Q: A methionine on one of the target's helices sits at the heart of this site. The target is the D-alanyl carrier protein of Dellaglioa algida, and the binder is a nanobody, with both numbered sequentially along the chain.

Target: MNTKDKVLEILENTTDSAEVRNNLDINIFDEGLLDSMGSIQLILELQNELGIDIPISEFERSEWATPNLIIAKVESMI

Starting nanobody: QVQLAESGGGLVQAGGSLRLSCAASGRTDIIQVMGWFRQAPGKERDFVAGITVAGEIKYYADSVKGRFTITRDNYKNTLYLQMDSLKPEDTAVYYCKGLLKDEETRKFSKVWGQGTLVTVSS

How do they meet?

A: All structures and binding effects here come from models, not experiments. That methionine, the target's Met37, lies against nanobody Val33, Phe37, Phe47, Lys97 and Leu99. CDR2 covers the target's hydrophobic Ile40, Leu44 and Ile56, while basic CDR3 residues pair with its Asp35, Glu45 and Glu49.

Q: What does L99I+F108I do in CDR3?

A: It is predicted to be beneficial and becomes the incumbent. Ile99 keeps leucine's contacts with target Met37 and Gln41. The smaller Ile108 retains target Asn13 and Glu45 but releases Thr14 and Gln41, while binder Lys110 gains a hydrogen bond to Thr14's backbone. With other contacts also lost, the gain has no obvious explanation.

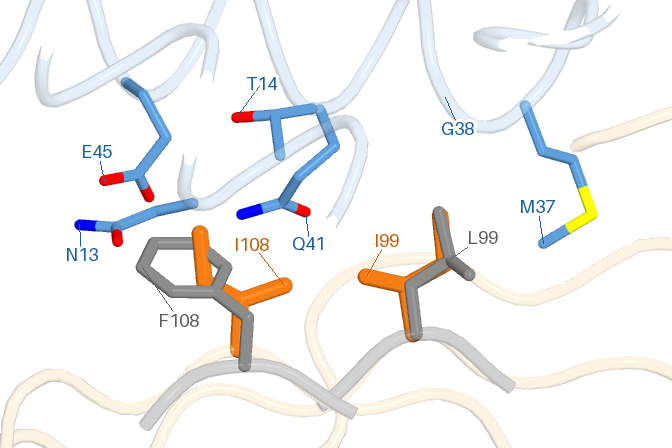
L99I+F108I near target Asn13, Met37, Gln41 and Glu45, with old side chains gray, new ones orange and target residues blue. Dashes in these pictures mark polar contacts in a single prediction; a bond that most other predictions lack is treated as absent in the text.

Q: And I99L+K101F?

A: It scores far below the incumbent. Leu99 makes the same contacts, but Phe101 trades lysine's salt bridges with target Glu45 and Glu49 for contact with Asn48. Binder Lys97 and Arg106 lose their bridges too. An uncharged ring probably suits this acidic patch poorly.

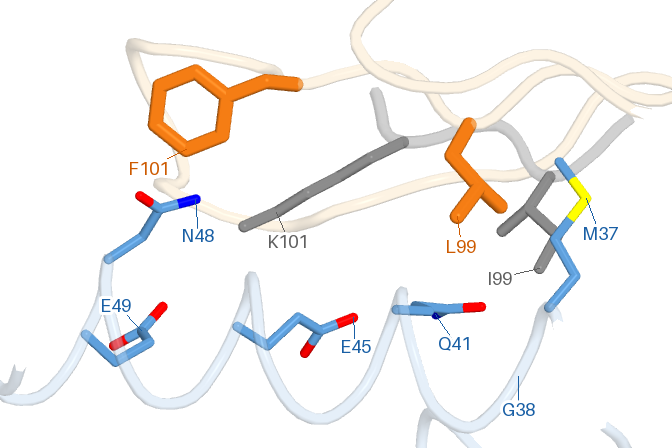
I99L+K101F beside target Met37, Glu45, Asn48 and Glu49.

Q: What about I57L+I99L?

A: It underperforms in silico. In CDR2, residue 57 shifts from target Ile56 to Ile43, while residue 99 keeps its partners. Both mutations merely move a branch, so shape may matter here as well as hydrophobicity.

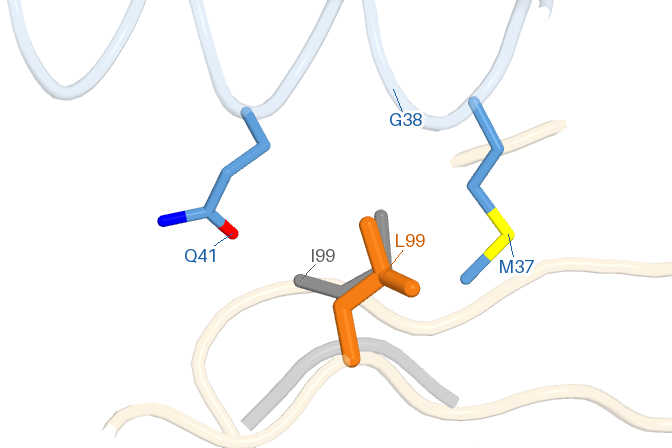
I99L beside target Met37, Gly38 and Gln41.

Q: How does G35S+R106S fare?

A: It is predicted to be strongly deleterious, and no reliable complex emerges. In the incumbent, CDR1's Gly35 grazes target Met37 and Arg106 pairs with target Glu49. Crowding at the former or lost charge at the latter could be responsible.

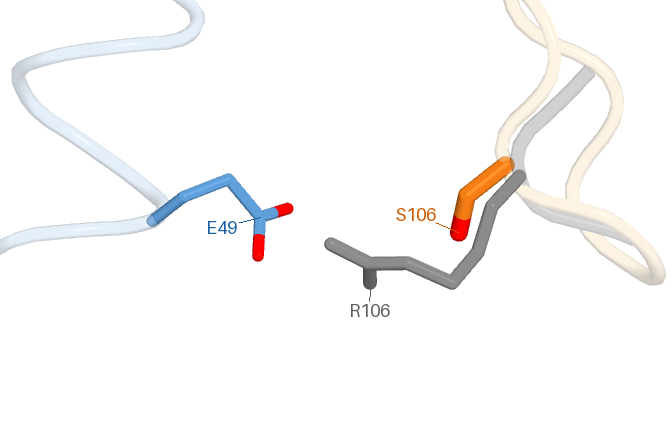
R106S near target Glu49, overlaid on the earlier design's pose.

Q: What happens with I57H+R106L?

A: This design is expected to reduce affinity. The more polar His57 lets go of target Ile56, and Leu106 gives up the Glu49 salt bridge, only brushing target Asn13. Each mutation removes a chemically well-matched contact.

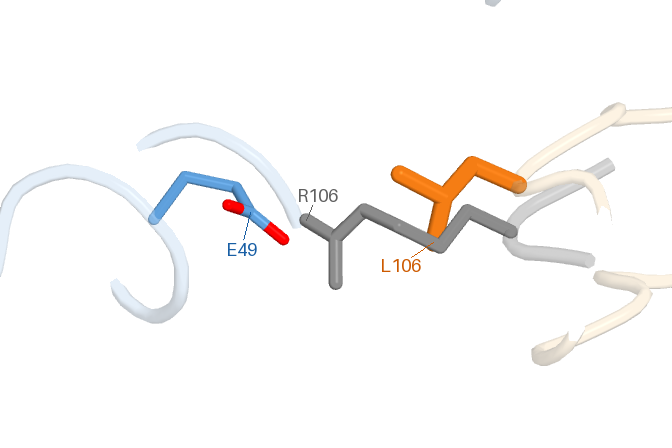
R106L near target Glu49.

Q: And K97S+I99D, in CDR3?

A: It underperforms badly in silico. Ser97 still reaches target Met37 but loses the salt bridge to target Asp35. Asp99 hardly meets Met37 or Gln41, where isoleucine nestled. An acid is probably unwelcome beside a greasy methionine on an already acidic surface.

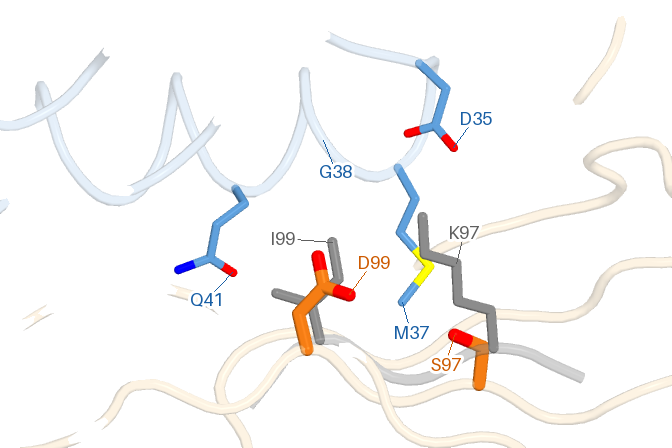
K97S+I99D beside target Asp35, Met37 and Gln41.

Q: What does M34E+I57F+Y59W do?

A: It outperforms the incumbent in silico and replaces it. Phe57 spans target Ile40 and Ile56, where isoleucine reached only Ile56. Trp59 keeps tyrosine's Ile40 contact, adds target Met37 and Ser36, and hydrogen-bonds to that serine. CDR1's Glu34, like the methionine before it, only skims Met37. The larger rings plausibly cover the hydrophobic patch better, though the three mutations aren't separated.

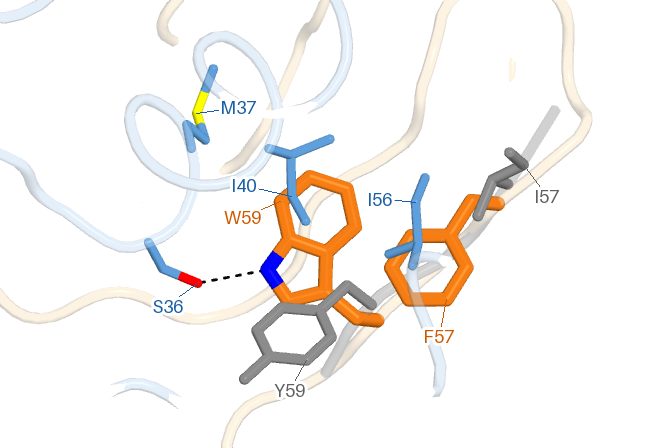
I57F+Y59W against target Ser36, Met37, Ile40 and Ile56.

Q: From there, F57N+I99L?

A: It is predicted to be highly deleterious. Asn57 holds target Ile56 but loses Ile40, while Leu99 preserves isoleucine's contacts. A small amide is likely a poor cover for two isoleucines.

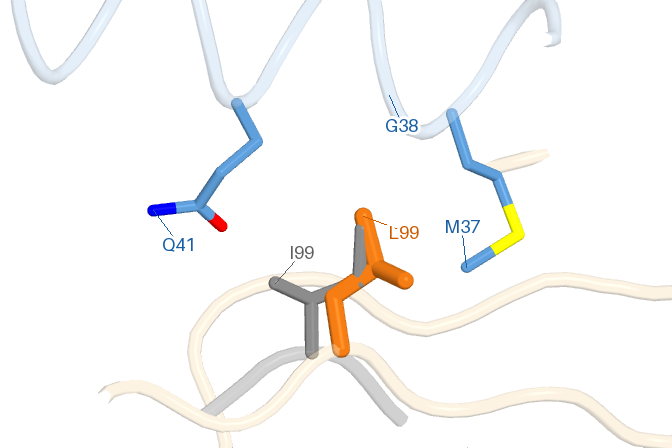
I99L near target Met37, Gly38 and Gln41.

Q: And G98S+I99L?

A: It is expected to enhance affinity and is carried forward. Ser98, like glycine, is marginal to target Met37, and Leu99 still meets Met37 and Gln41. Further along CDR3, Lys107 gains contact with target Asn13, and Ile108 forms a backbone-to-backbone hydrogen bond with it. The loop may settle differently. Since I99L also appears in designs that score lower, it cannot alone be credited or blamed.

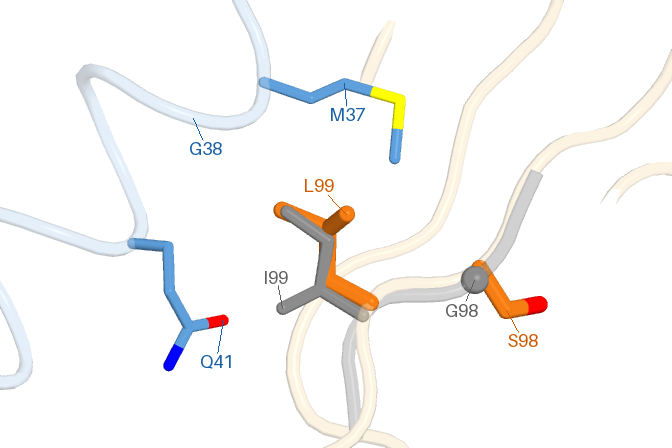
G98S+I99L beside target Met37, Gly38 and Gln41.

Q: How about K101R+R106H?

A: It is predicted to be neutral, so the incumbent stays. Arg101 reproduces lysine's salt bridges with target Glu45 and Glu49, and His106 replaces arginine's bridge to Glu49 with a hydrogen bond. Both acids still have partners, which may explain the tolerance.

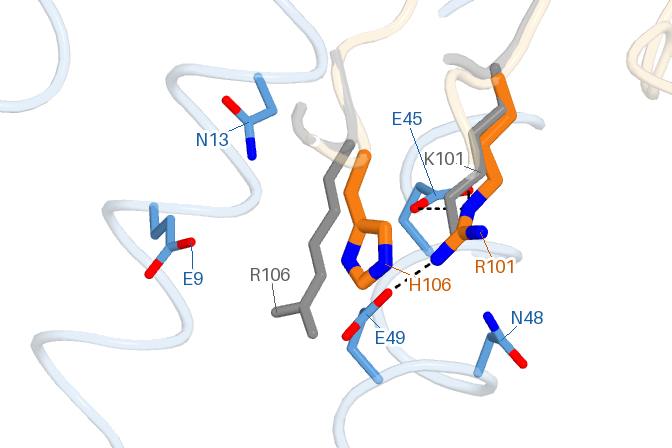
K101R+R106H near target Glu45 and Glu49.

Q: What of F57L+W59Y, in CDR2?

A: It scores well below the incumbent. Phe57 rests on target Ile40, Ile56 and Ser57, whereas leucine makes only glancing contacts. Tyr59 stays on the patch but lacks tryptophan's Ser36 hydrogen bond and Met37 contact. Shrinking both side chains apparently loosens the fit.

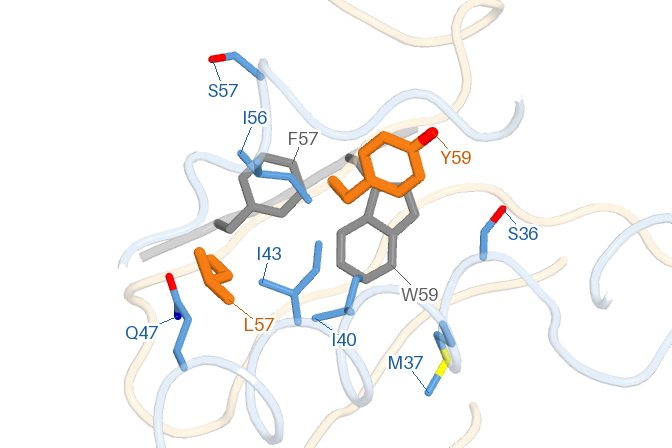
F57L+W59Y against target Ser36, Met37, Ile40 and Ile56.

Q: And V33T+F57L+T105V?

A: The design is predicted to be deleterious. CDR1's Thr33 exchanges valine's packing against target Met37 and Gln41 for a hydrogen bond to Gln41. Leu57 loses target Ser57, and Val105 loses a faint touch on target Asn13. Binder Trp59's hydrogen bond also goes, and Arg106 switches from target Glu49 to Glu9, so the cause is unclear.

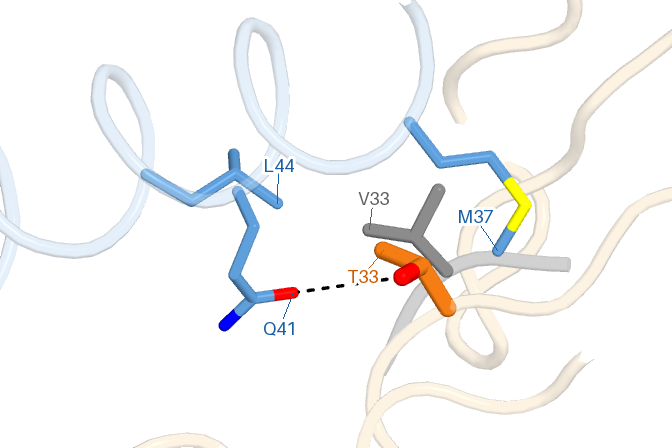
V33T beside target Met37, Gln41 and Leu44.

Q: What does G35K+K107R give?

A: It scores far lower, with no dependable binding pose. Arg107 keeps the charge of a lysine that lay against target Asn13. Lys35 is the more drastic change, putting a long, charged chain where glycine sat near target Met37, and is the likelier culprit.

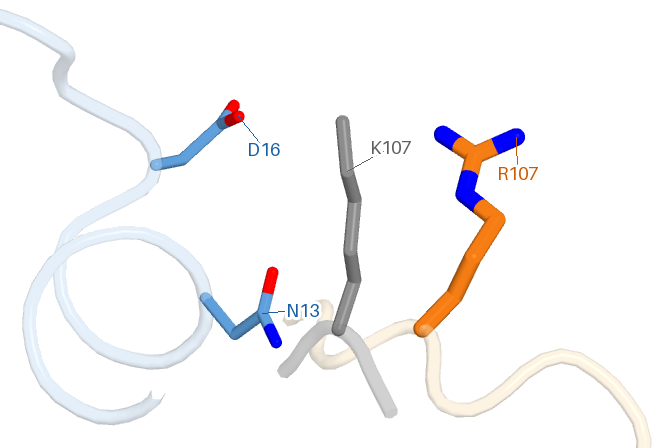
K107R near target Asn13 and Asp16, overlaid on the earlier design's pose.

Q: And G35L+K97R?

A: It is expected to reduce affinity sharply, and the complex cannot be placed with confidence. Both mutations add bulk beside target Met37, where Gly35 left room and Lys97 bridged to target Asp35. Arginine keeps the charge, so crowding seems a reasonable guess.

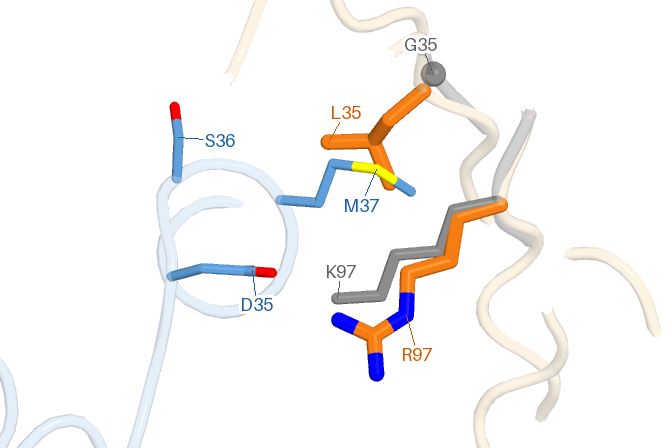
G35L+K97R near target Asp35, Ser36 and Met37, overlaid on the earlier design's pose.

Q: How does T105L+R106H compare?

A: It underperforms in silico. Leu105 loses threonine's slight contact with target Asn13. His106 hydrogen-bonds to Asn13 through its backbone and gives up arginine's partner, target Glu49. In the neutral design, histidine kept hold of Glu49, which may be the difference.

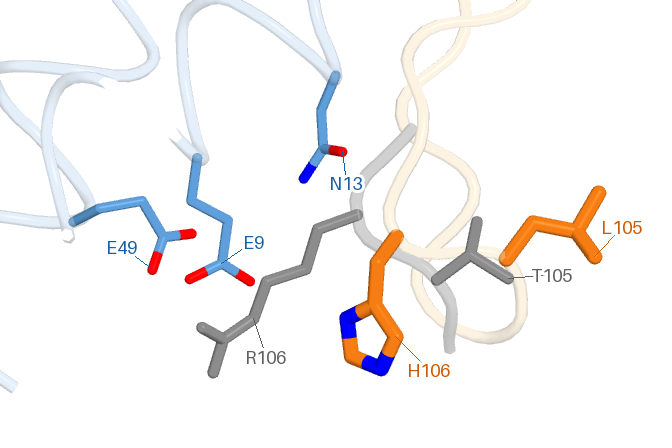
T105L+R106H near target Glu9, Asn13 and Glu49.

Q: What about F57L+I108F?

A: It is predicted to be markedly deleterious. Leu57 keeps target Ile40 and Ile56 but not Ser57. Phe108 touches Thr14, Gln41 and Glu45 on the target, as isoleucine did, yet its contact with Asn13 lacks the backbone hydrogen bond. Binder Lys107 also leaves Asn13, suggesting that the ring displaces the loop.

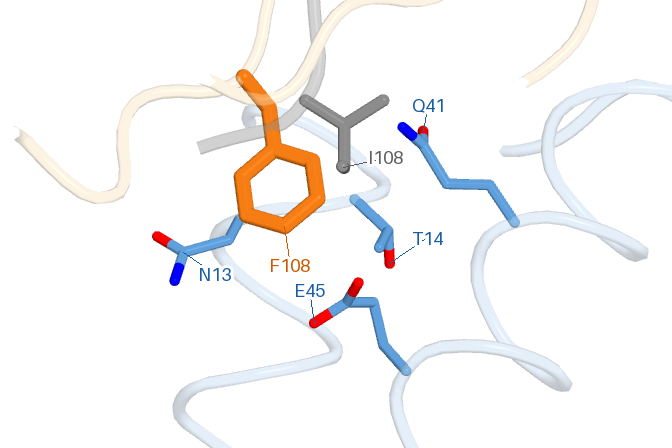
I108F against target Asn13, Thr14, Gln41 and Glu45.

Q: And G35L+T52I+F57L?

A: It scores far below the incumbent, and its docking is unresolved. Thr52 was only loosely in touch with target Ile40 and Leu44, and Phe57 covered the neighbouring patch. Every replacement of binder Gly35, even serine, accompanies an uncertain pose. That suggests no room for a side chain, although other mutations are always present.

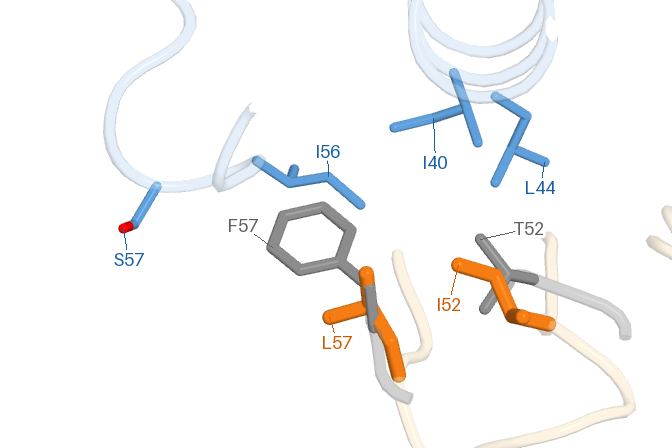
T52I+F57L near target Ile40, Leu44, Ile56 and Ser57.

Q: What does V33I+L99W do?

A: It is expected to reduce affinity substantially. Both residues keep target Met37 and Gln41, with Ile33 adding Ile40 and Leu44, and Trp99 adding Thr14 and Gly38. However, binder Lys107's contact and Ile108's backbone bond with target Asn13 vanish. Extra bulk at the centre may prise the edge away despite the added contacts.

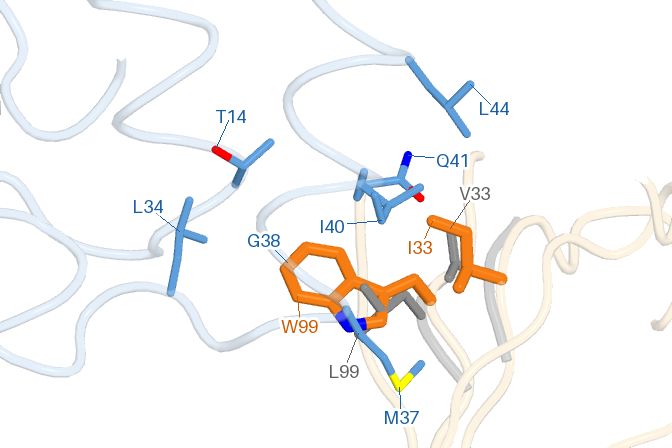
V33I+L99W among target Thr14, Met37, Ile40, Gln41 and Leu44.

Q: And E56R+W59Y+I108F?

A: It underperforms by a wide margin in silico. Binder residue 56 has no lasting target contact with either charge. Tyr59 loses the hydrogen bond to target Ser36, Phe108 again lacks the backbone bond to target Asn13, and Phe57 slips off target Ile40. Both ends of the interface seem to suffer.

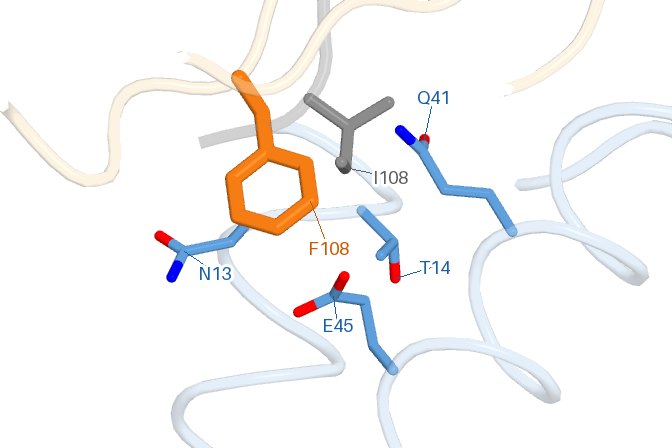
I108F beside target Asn13, Thr14, Gln41 and Glu45.

Q: Which design is best overall?

A: The one carrying M34E+I57F+Y59W+G98S+F108I, with residue 99 back to its original leucine. It scores far above the start, and its interface is confidently predicted.

Final nanobody: QVQLAESGGGLVQAGGSLRLSCAASGRTDIIQVEGWFRQAPGKERDFVAGITVAGEFKWYADSVKGRFTITRDNYKNTLYLQMDSLKPEDTAVYYCKSLLKDEETRKISKVWGQGTLVTVSS

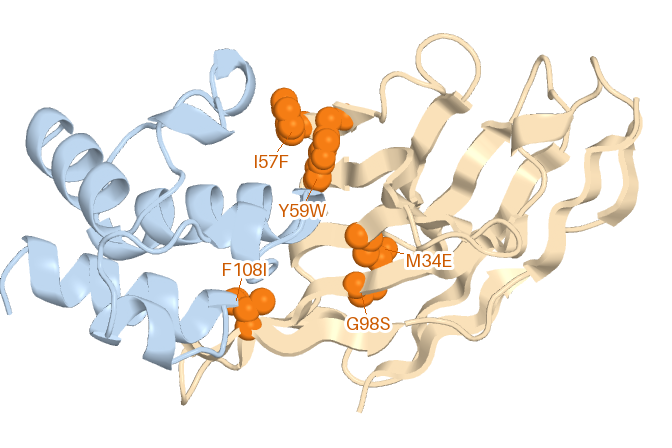
The final complex, target pale blue and binder pale orange, with side chains differing from the start as orange spheres.

Q: What does this target want from a binder?

A: The predictions favor a snug hydrophobic surround for target Met37, made by binder Val33, Phe37, Phe47 and Leu99, with glycine kept at binder position 35. They favor large aromatics in CDR2: Phe57 over the target's Ile40 and Ile56, and Trp59 hydrogen-bonding to its Ser36.

The target's acids call for positive partners: Lys97 for Asp35, lysine or arginine at 101 for Glu45 and Glu49, and Arg106 for Glu49. At the edge, Ile108 is preferred to phenylalanine, apparently letting CDR3's backbone pair with target Asn13.

The models argue against smaller or polar replacements for Phe57, an acid or a bulky ring at 99, and stripping the basic residues from CDR3. Because the mutations come in combinations, each single-position preference remains an inference.